The target was an HPt domain-containing protein from Gilvibacter.

Target sequence: MEQPNLDYLKEISDGQPEVIAQFVGIIKEEFPGEFEQYQQLMKEKDWQHAAAMVHKLKHKISILGLKEGRAVAVTHEDALKGGDYQHSEAFAAVLNKIEVFLKDK

Starting nanobody, numbered sequentially rather than by an antibody scheme: QVQLVESGGGLVQPGGSLRLSCAASGITYDVLAMGWYRQAPGKQRELVARSFIFGSTLYADSVKGRFTISRDNDKSTVYLQMNSLKPEDTAVYYCNIKELDGAEGRLLDSWGQGTQVTVSS

Modelled complex:
């Protein structure tokens, strides 16, 4: 089962710890609010804005190396544009993995 | 296919300023970083500045405080503001973009053809 990782960030930073720490710091600062906003939009059944938030979150999912999680995000975003929230549990599981990962950093 | 076009190079006196631009077209994937490298005759290409997707930046020590990287909101153009230029800044400056194909799980590099910056002593 895939887990979040810093492999892409290490490569684009040439392995420099200061740059990697800046990346992780920014993700830690931004992700909780994005996750909370996504949850609120889903609670309000605001599917269009939820889909837009899923689109935004997909970039963090991708850069953290979650290939399968990205595929879930793509599917969920497309479904939400049609009012279909059947993938909400799968997508929440991806976000929870990121949340746990960020606490260890 | 990504194409990168640099502009803004030229001849300038020591202490002068130049602003380089790099217009990107054909971006297909997630842009993780955009940056500037330079290469002087007989030297290896070296990183000058890199701007990352989340807003962090990296500068070569030799340019810190003098050069500033920035970009447009849509990430299609990146700029390098070069102040307090020195003869040792003379080089061909290359734009670079790093994309992530998240579906295939691979990183991609693209390079511009370069723009000459000459700082006369």

All structures and effects on binding described here were computed predictions, not laboratory measurements.

Under E104Y, the interface was predicted to become neither stronger nor weaker. Both glutamate and tyrosine at this CDR3 position only grazed target Lys67, so the ring apparently found little to hold. Elsewhere, binder Ser56 gained a hydrogen bond to target Gln22, while binder Leu58 left target Val19. The starting design was kept.

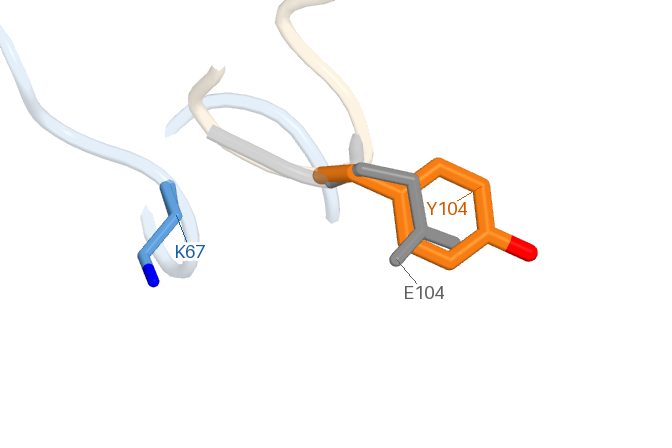
E104Y beside target Lys67, with the old side chain in gray, the new one in orange and the target residue in blue. Here and below, any dashes link polar atoms that lie close in one sampled model; the discussion ignores those that don't recur across predictions.

Due to A103N+G105L, the modelled interaction was severely undermined. In CDR3, Asn103 gained a backbone hydrogen bond to target Lys67, and Leu105 kept the backbone bond to target Tyr8 while resting against Tyr8 and Lys67. These added contacts did not explain the loss, though the loop may have needed glycine's conformational freedom.

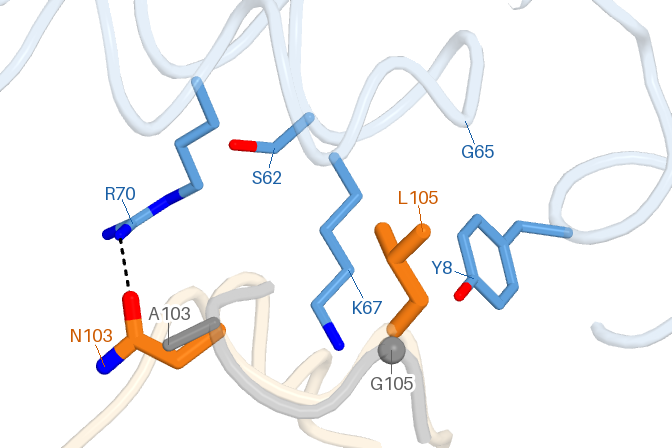
A103N+G105L with target Tyr8, Ser62, Gly65, Lys67 and Arg70.

The F52W mutant was expected to bind far more weakly than the best design so far. In CDR2, Phe52 had sat among target Ile12, Ser13, Val19 and Phe23. Tryptophan traded Ser13 and Val19 for target Leu9 and Ile63, suggesting that the larger ring could not settle into the same, mostly hydrophobic site.

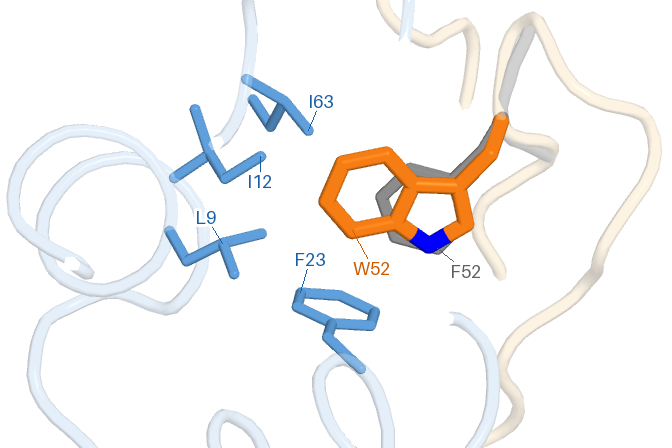
F52W with target Leu9, Ile12, Phe23 and Ile63, the old binder laid onto the new pose.

Under S56T, the predicted interface became stronger. Ser56 in CDR2 had only skimmed target Gln22, Phe23 and Ile26, whereas threonine nestled against Gln22. Its extra methyl group probably filled a little space beside the target helix. This mutant became the best design so far.

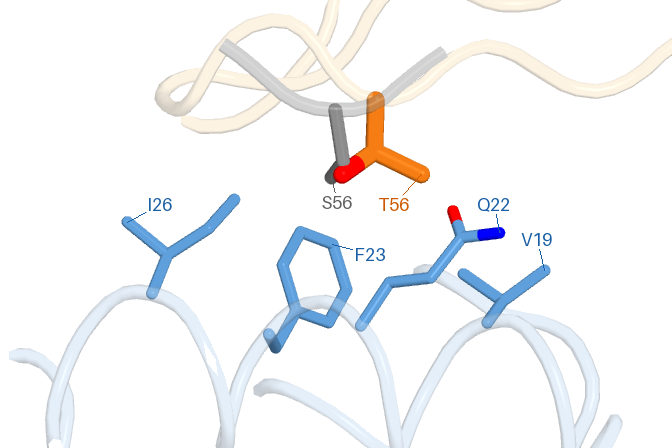
S56T with target Val19, Gln22, Phe23 and Ile26.

Due to F52P+F54V, the computed interaction was badly undermined. The mutant could not be placed reliably on the target, so its contacts were unknown. It lacked both the CDR2 ring beside target Ile12 and Phe23 and the one covering target Ile26, Ile27 and Ile63. The smaller replacements probably offered too little hydrophobic surface, and proline may also have distorted the loop.

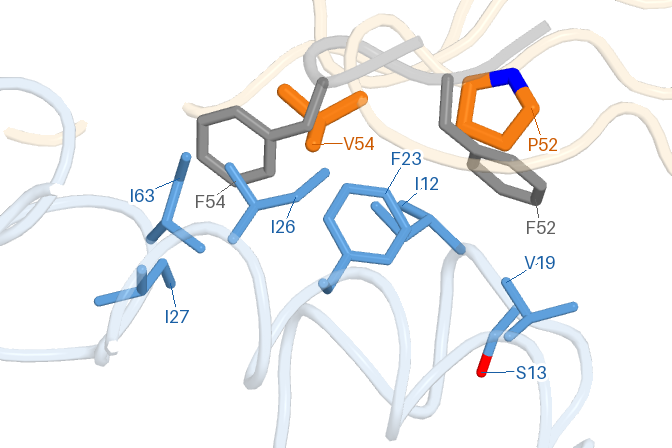
F52P+F54V with target residues including Ile12, Phe23, Ile26, Ile27 and Ile63.

The D30N+R50W mutant was expected to bind more weakly than the best design so far. In CDR1, asparagine lost the hydrogen bond from Asp30 to target His59. In CDR2, Arg50 had hydrogen-bonded to the backbone of target Ile12 and formed a salt bridge with target Asp14, while tryptophan simply leaned on target Ser13. That packing seemed a poor substitute for the polar contacts.

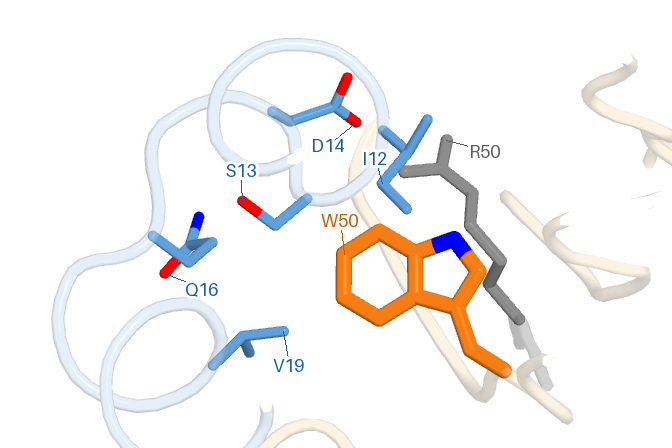
R50W with target Ile12, Ser13, Asp14, Gln16 and Val19.

Under D30H+G105N, the interface was predicted to become much weaker. Binder His30 lay against target His59 without the former hydrogen bond. Binder Asn105 retained the backbone bond to target Tyr8 and added contact with target Lys67. The missing bond, the loss of a flexible glycine or both could have been responsible.

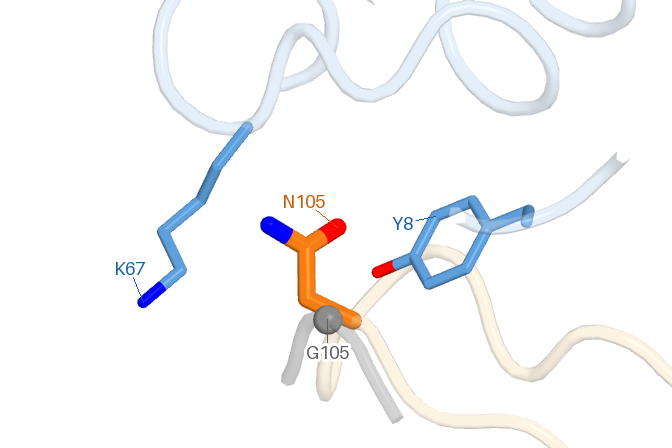
G105N with target Tyr8 and Lys67.

Due to L100I+E104A, the modelled interaction was undermined. Leu100 in CDR3 had reached target Tyr8, Ser62 and Ile63, but isoleucine, which branches nearer the backbone, missed Ser62. Binder Ala104 stayed at the fringe near target Lys67, and binder Arg106 gained a backbone hydrogen bond to Tyr8. A poorer fit at position 100 was a plausible cause, though it was not tested alone.

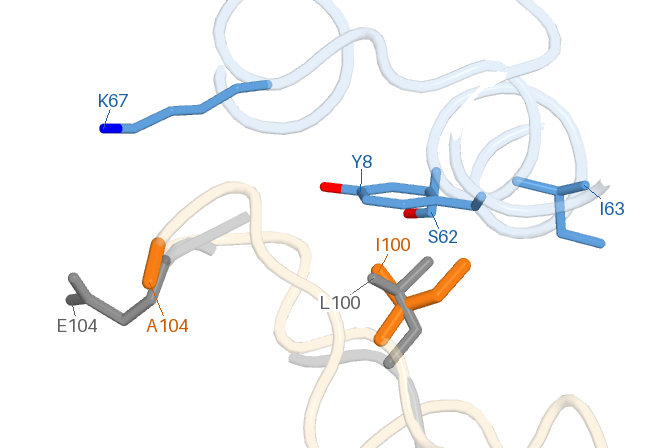
L100I+E104A with target Tyr8, Ser62, Ile63 and Lys67.

The G105D+L107M mutant was expected to bind far more weakly than the best design so far. In CDR3, Asp105 still hydrogen-bonded to target Tyr8, but no longer through its backbone. Binder Met107 met target Tyr8, Glu11 and Ile12 just as leucine had. Suspicion therefore fell on replacing glycine with a charged residue, although methionine could not be ruled out.

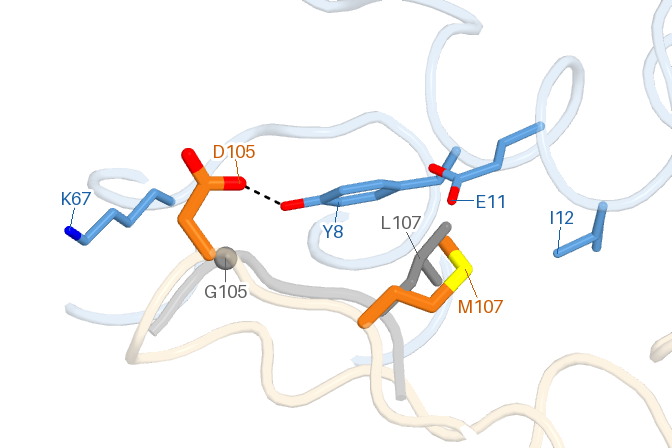
G105D+L107M with target Tyr8, Glu11, Ile12 and Lys67.

Under I53L+G102D, the predicted interface became much weaker. Position 53 in CDR2 exchanged a faint contact with target Ile63 for equally faint ones with target Phe23 and His59. In CDR3, Asp102 formed a salt bridge with target Arg70, which glycine had hardly reached. The contacts looked favorable and did not account for the outcome.

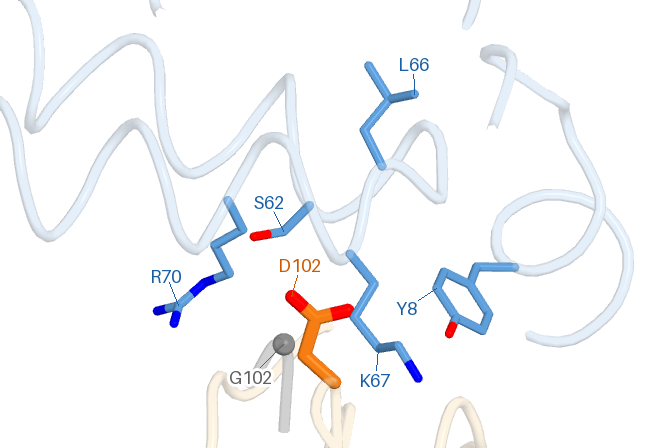
G102D with target Tyr8, Ser62, Leu66, Lys67 and Arg70.

Due to F52H+G102T, the computed interaction was severely undermined. Binder His52 hydrogen-bonded to the backbone of target Ile12 but lost target Ser13 and Val19, while binder Thr102 pressed against target Lys67 and Arg70. Binder Asp30 switched from target His59 to Ser62 and Arg70, and binder Gly105 lost its bond to target Tyr8. A polar ring in a hydrophobic site may have been costly, as may this wider rearrangement.

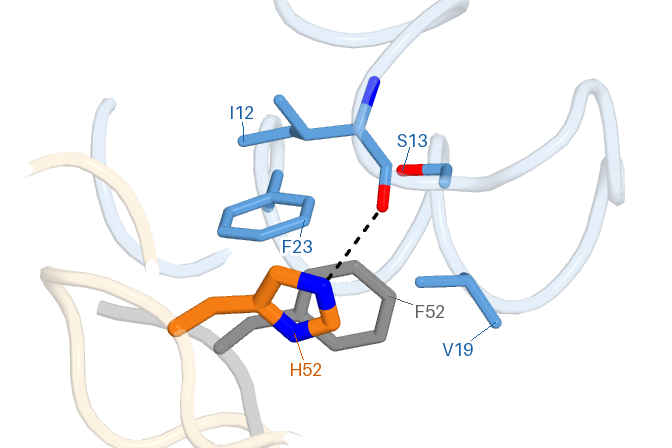
F52H with target Ile12, Ser13, Val19 and Phe23.

The F52W mutant, now made with binder Thr56 present, was expected to bind far more weakly than the best design so far. This time tryptophan kept all of phenylalanine's partners and added a hydrogen bond to the backbone of target Ile12, although binder Leu58 lost target Gln16. The contacts explained little, but the repeated result suggested that the ring was too bulky.

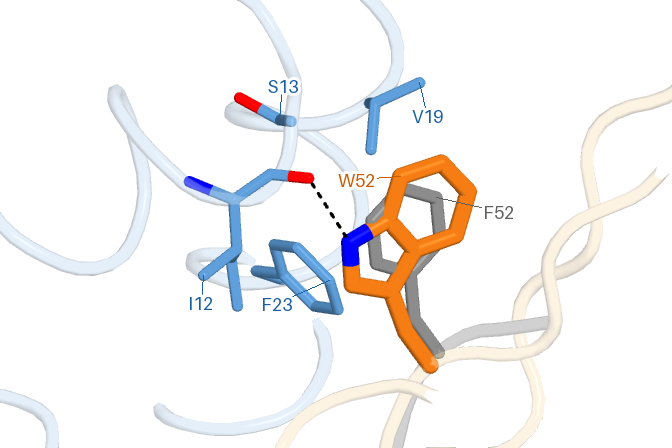
F52W with target Ile12, Ser13, Val19 and Phe23.

Under R106Q+L107H, the interface was predicted to become much weaker. In CDR3, Arg106 had only brushed target Tyr8, and glutamine made no lasting contact. Binder His107 kept Tyr8 but gave up leucine's contacts with target Glu11 and Ile12. That face of the helix probably suited an aliphatic side chain better than a polar ring.

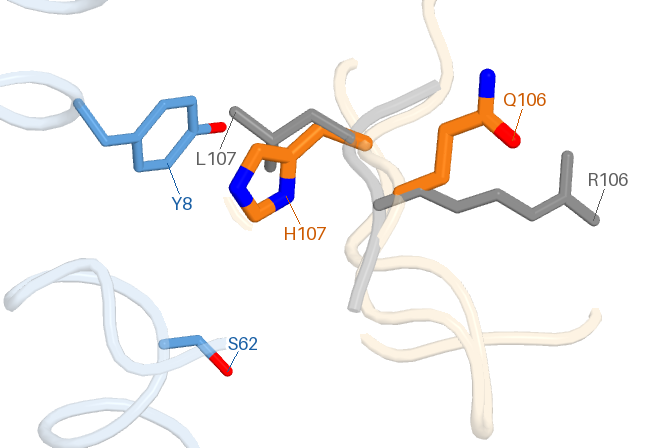
R106Q+L107H with target Tyr8 and Ser62, the old binder laid onto the new pose.

Due to F52L+L107I, the modelled interaction was reinforced. Binder Leu52 kept target Ile12 and Phe23 while releasing Ser13 and Val19, and binder Ile107 kept target Tyr8 and Glu11 while releasing Ile12. Meanwhile, binder Ile53 and Thr56 gained contact with Phe23, and binder Leu58 moved from target Gln16 to Ser13. A smaller but still hydrophobic residue at 52 may have let CDR2 settle closer, though neither mutation was tested alone. Both were carried forward.

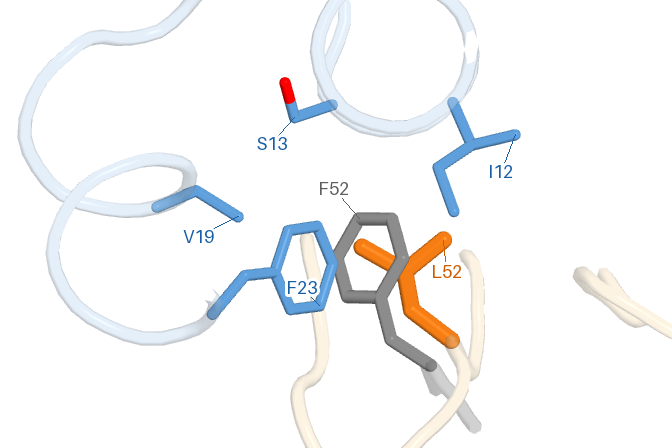
F52L with target Ile12, Ser13, Val19 and Phe23.

The D30S+G102S mutant was expected to bind more weakly than the best design so far. Binder Ser30 lost the hydrogen bond to target His59, while binder Ser102 made one to target Ser62. Binder Leu100 also came away from target Ile63. The new bond apparently did not make up for these losses.

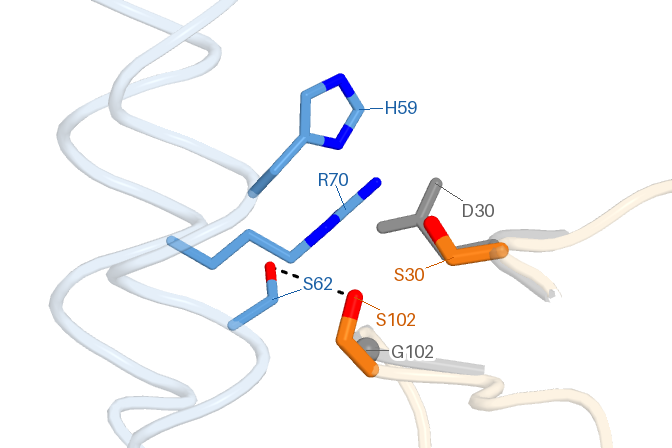
D30S+G102S with target His59, Ser62 and Arg70.

Under T56S+L58F, the predicted interface became weaker. In CDR2, Ser56 hydrogen-bonded to target Gln22 but lacked threonine's packing against Gln22 and target Phe23. Binder Phe58 lay against target Gln16 instead of Ser13 and Val19. Both mutations withdrew contact from nonpolar target residues, which probably mattered more than the added bond.

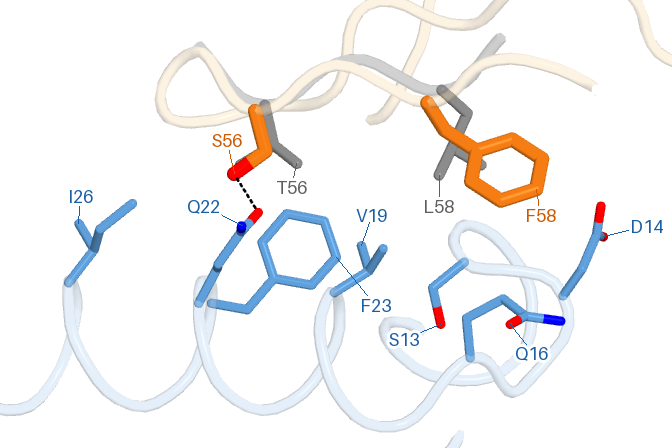
T56S+L58F with target residues including Ser13, Gln16, Val19, Gln22 and Phe23.

Due to D30W+T56I, the computed interaction was reinforced. Binder Trp30 replaced the hydrogen bond to target His59 with packing against His59 and target Ile63. Binder Ile56 kept target Gln22 and Phe23 and extended to Ile26. Binder Arg50 lost its salt bridge to target Asp14, which now met framework Leu47, and binder Lys98 gained one to target Glu11. Broader hydrophobic coverage was a likely reason for the gain, but the share of each mutation was unknown. Both were kept.

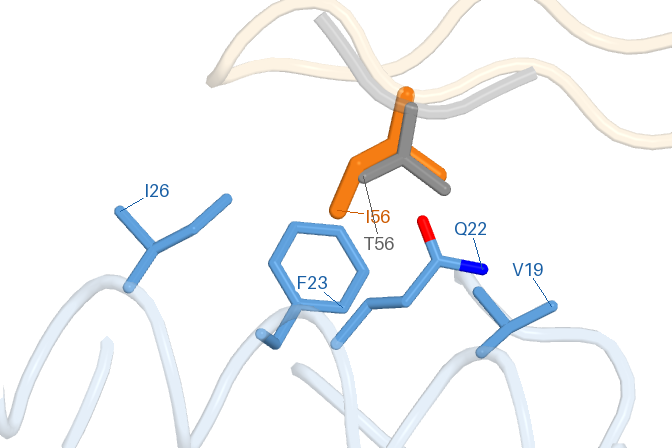
T56I with target Val19, Gln22, Phe23 and Ile26.

The best design overall carried D30W+F52L+S56I+L107I relative to the start. It was predicted to bind far better than the starting nanobody, and its interface was modelled with confidence.

Final sequence: QVQLVESGGGLVQPGGSLRLSCAASGITYWVLAMGWYRQAPGKQRELVARSLIFGITLYADSVKGRFTISRDNDKSTVYLQMNSLKPEDTAVYYCNIKELDGAEGRILDSWGQGTQVTVSS

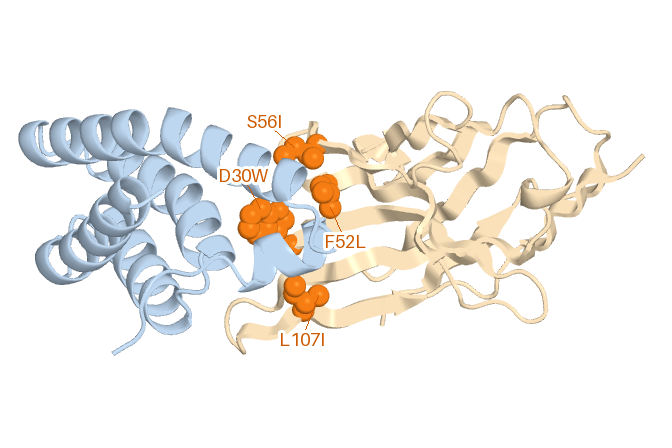
The whole final complex, with the target in pale blue, the binder in pale orange and the side chains that differ from the start as orange spheres.

Overall, the predictions favored close hydrophobic coverage of target Ile12, Phe23, Ile26, Ile27 and Ile63. Binder Leu52, Ile53, Phe54 and Ile56 in CDR2 supplied much of it, helped by Trp30 and Leu32 in CDR1. Binder position 52 suited leucine or phenylalanine. At 56, threonine beat serine in the only gain traced to a single mutation, and isoleucine reached further. At 30, tryptophan spanned target His59 and Ile63, whereas asparagine, histidine and serine gave up aspartate's hydrogen bond without that reach.

In CDR3, the favored design surrounded target Tyr8 with aliphatic Leu100 and Ile107 and a backbone hydrogen bond from Gly105. Further polar support came from binder Arg50, bonded to the backbone of target Ile12, and binder Lys98, paired with target Glu11. Binder Asp109 also lay near Glu11, a possible repulsion that went untested.

The predictions argued most directly against tryptophan at binder position 52. With the caveat that the other evidence came from paired mutations, they also disfavored histidine at 52 or 107, shrinking 52 and 54 together, and replacing Gly102 or Gly105. An extra hydrogen bond or salt bridge was often not enough to improve predicted binding, and the favored designs kept those glycines and fitted nonpolar side chains of suitable size against the target's helices.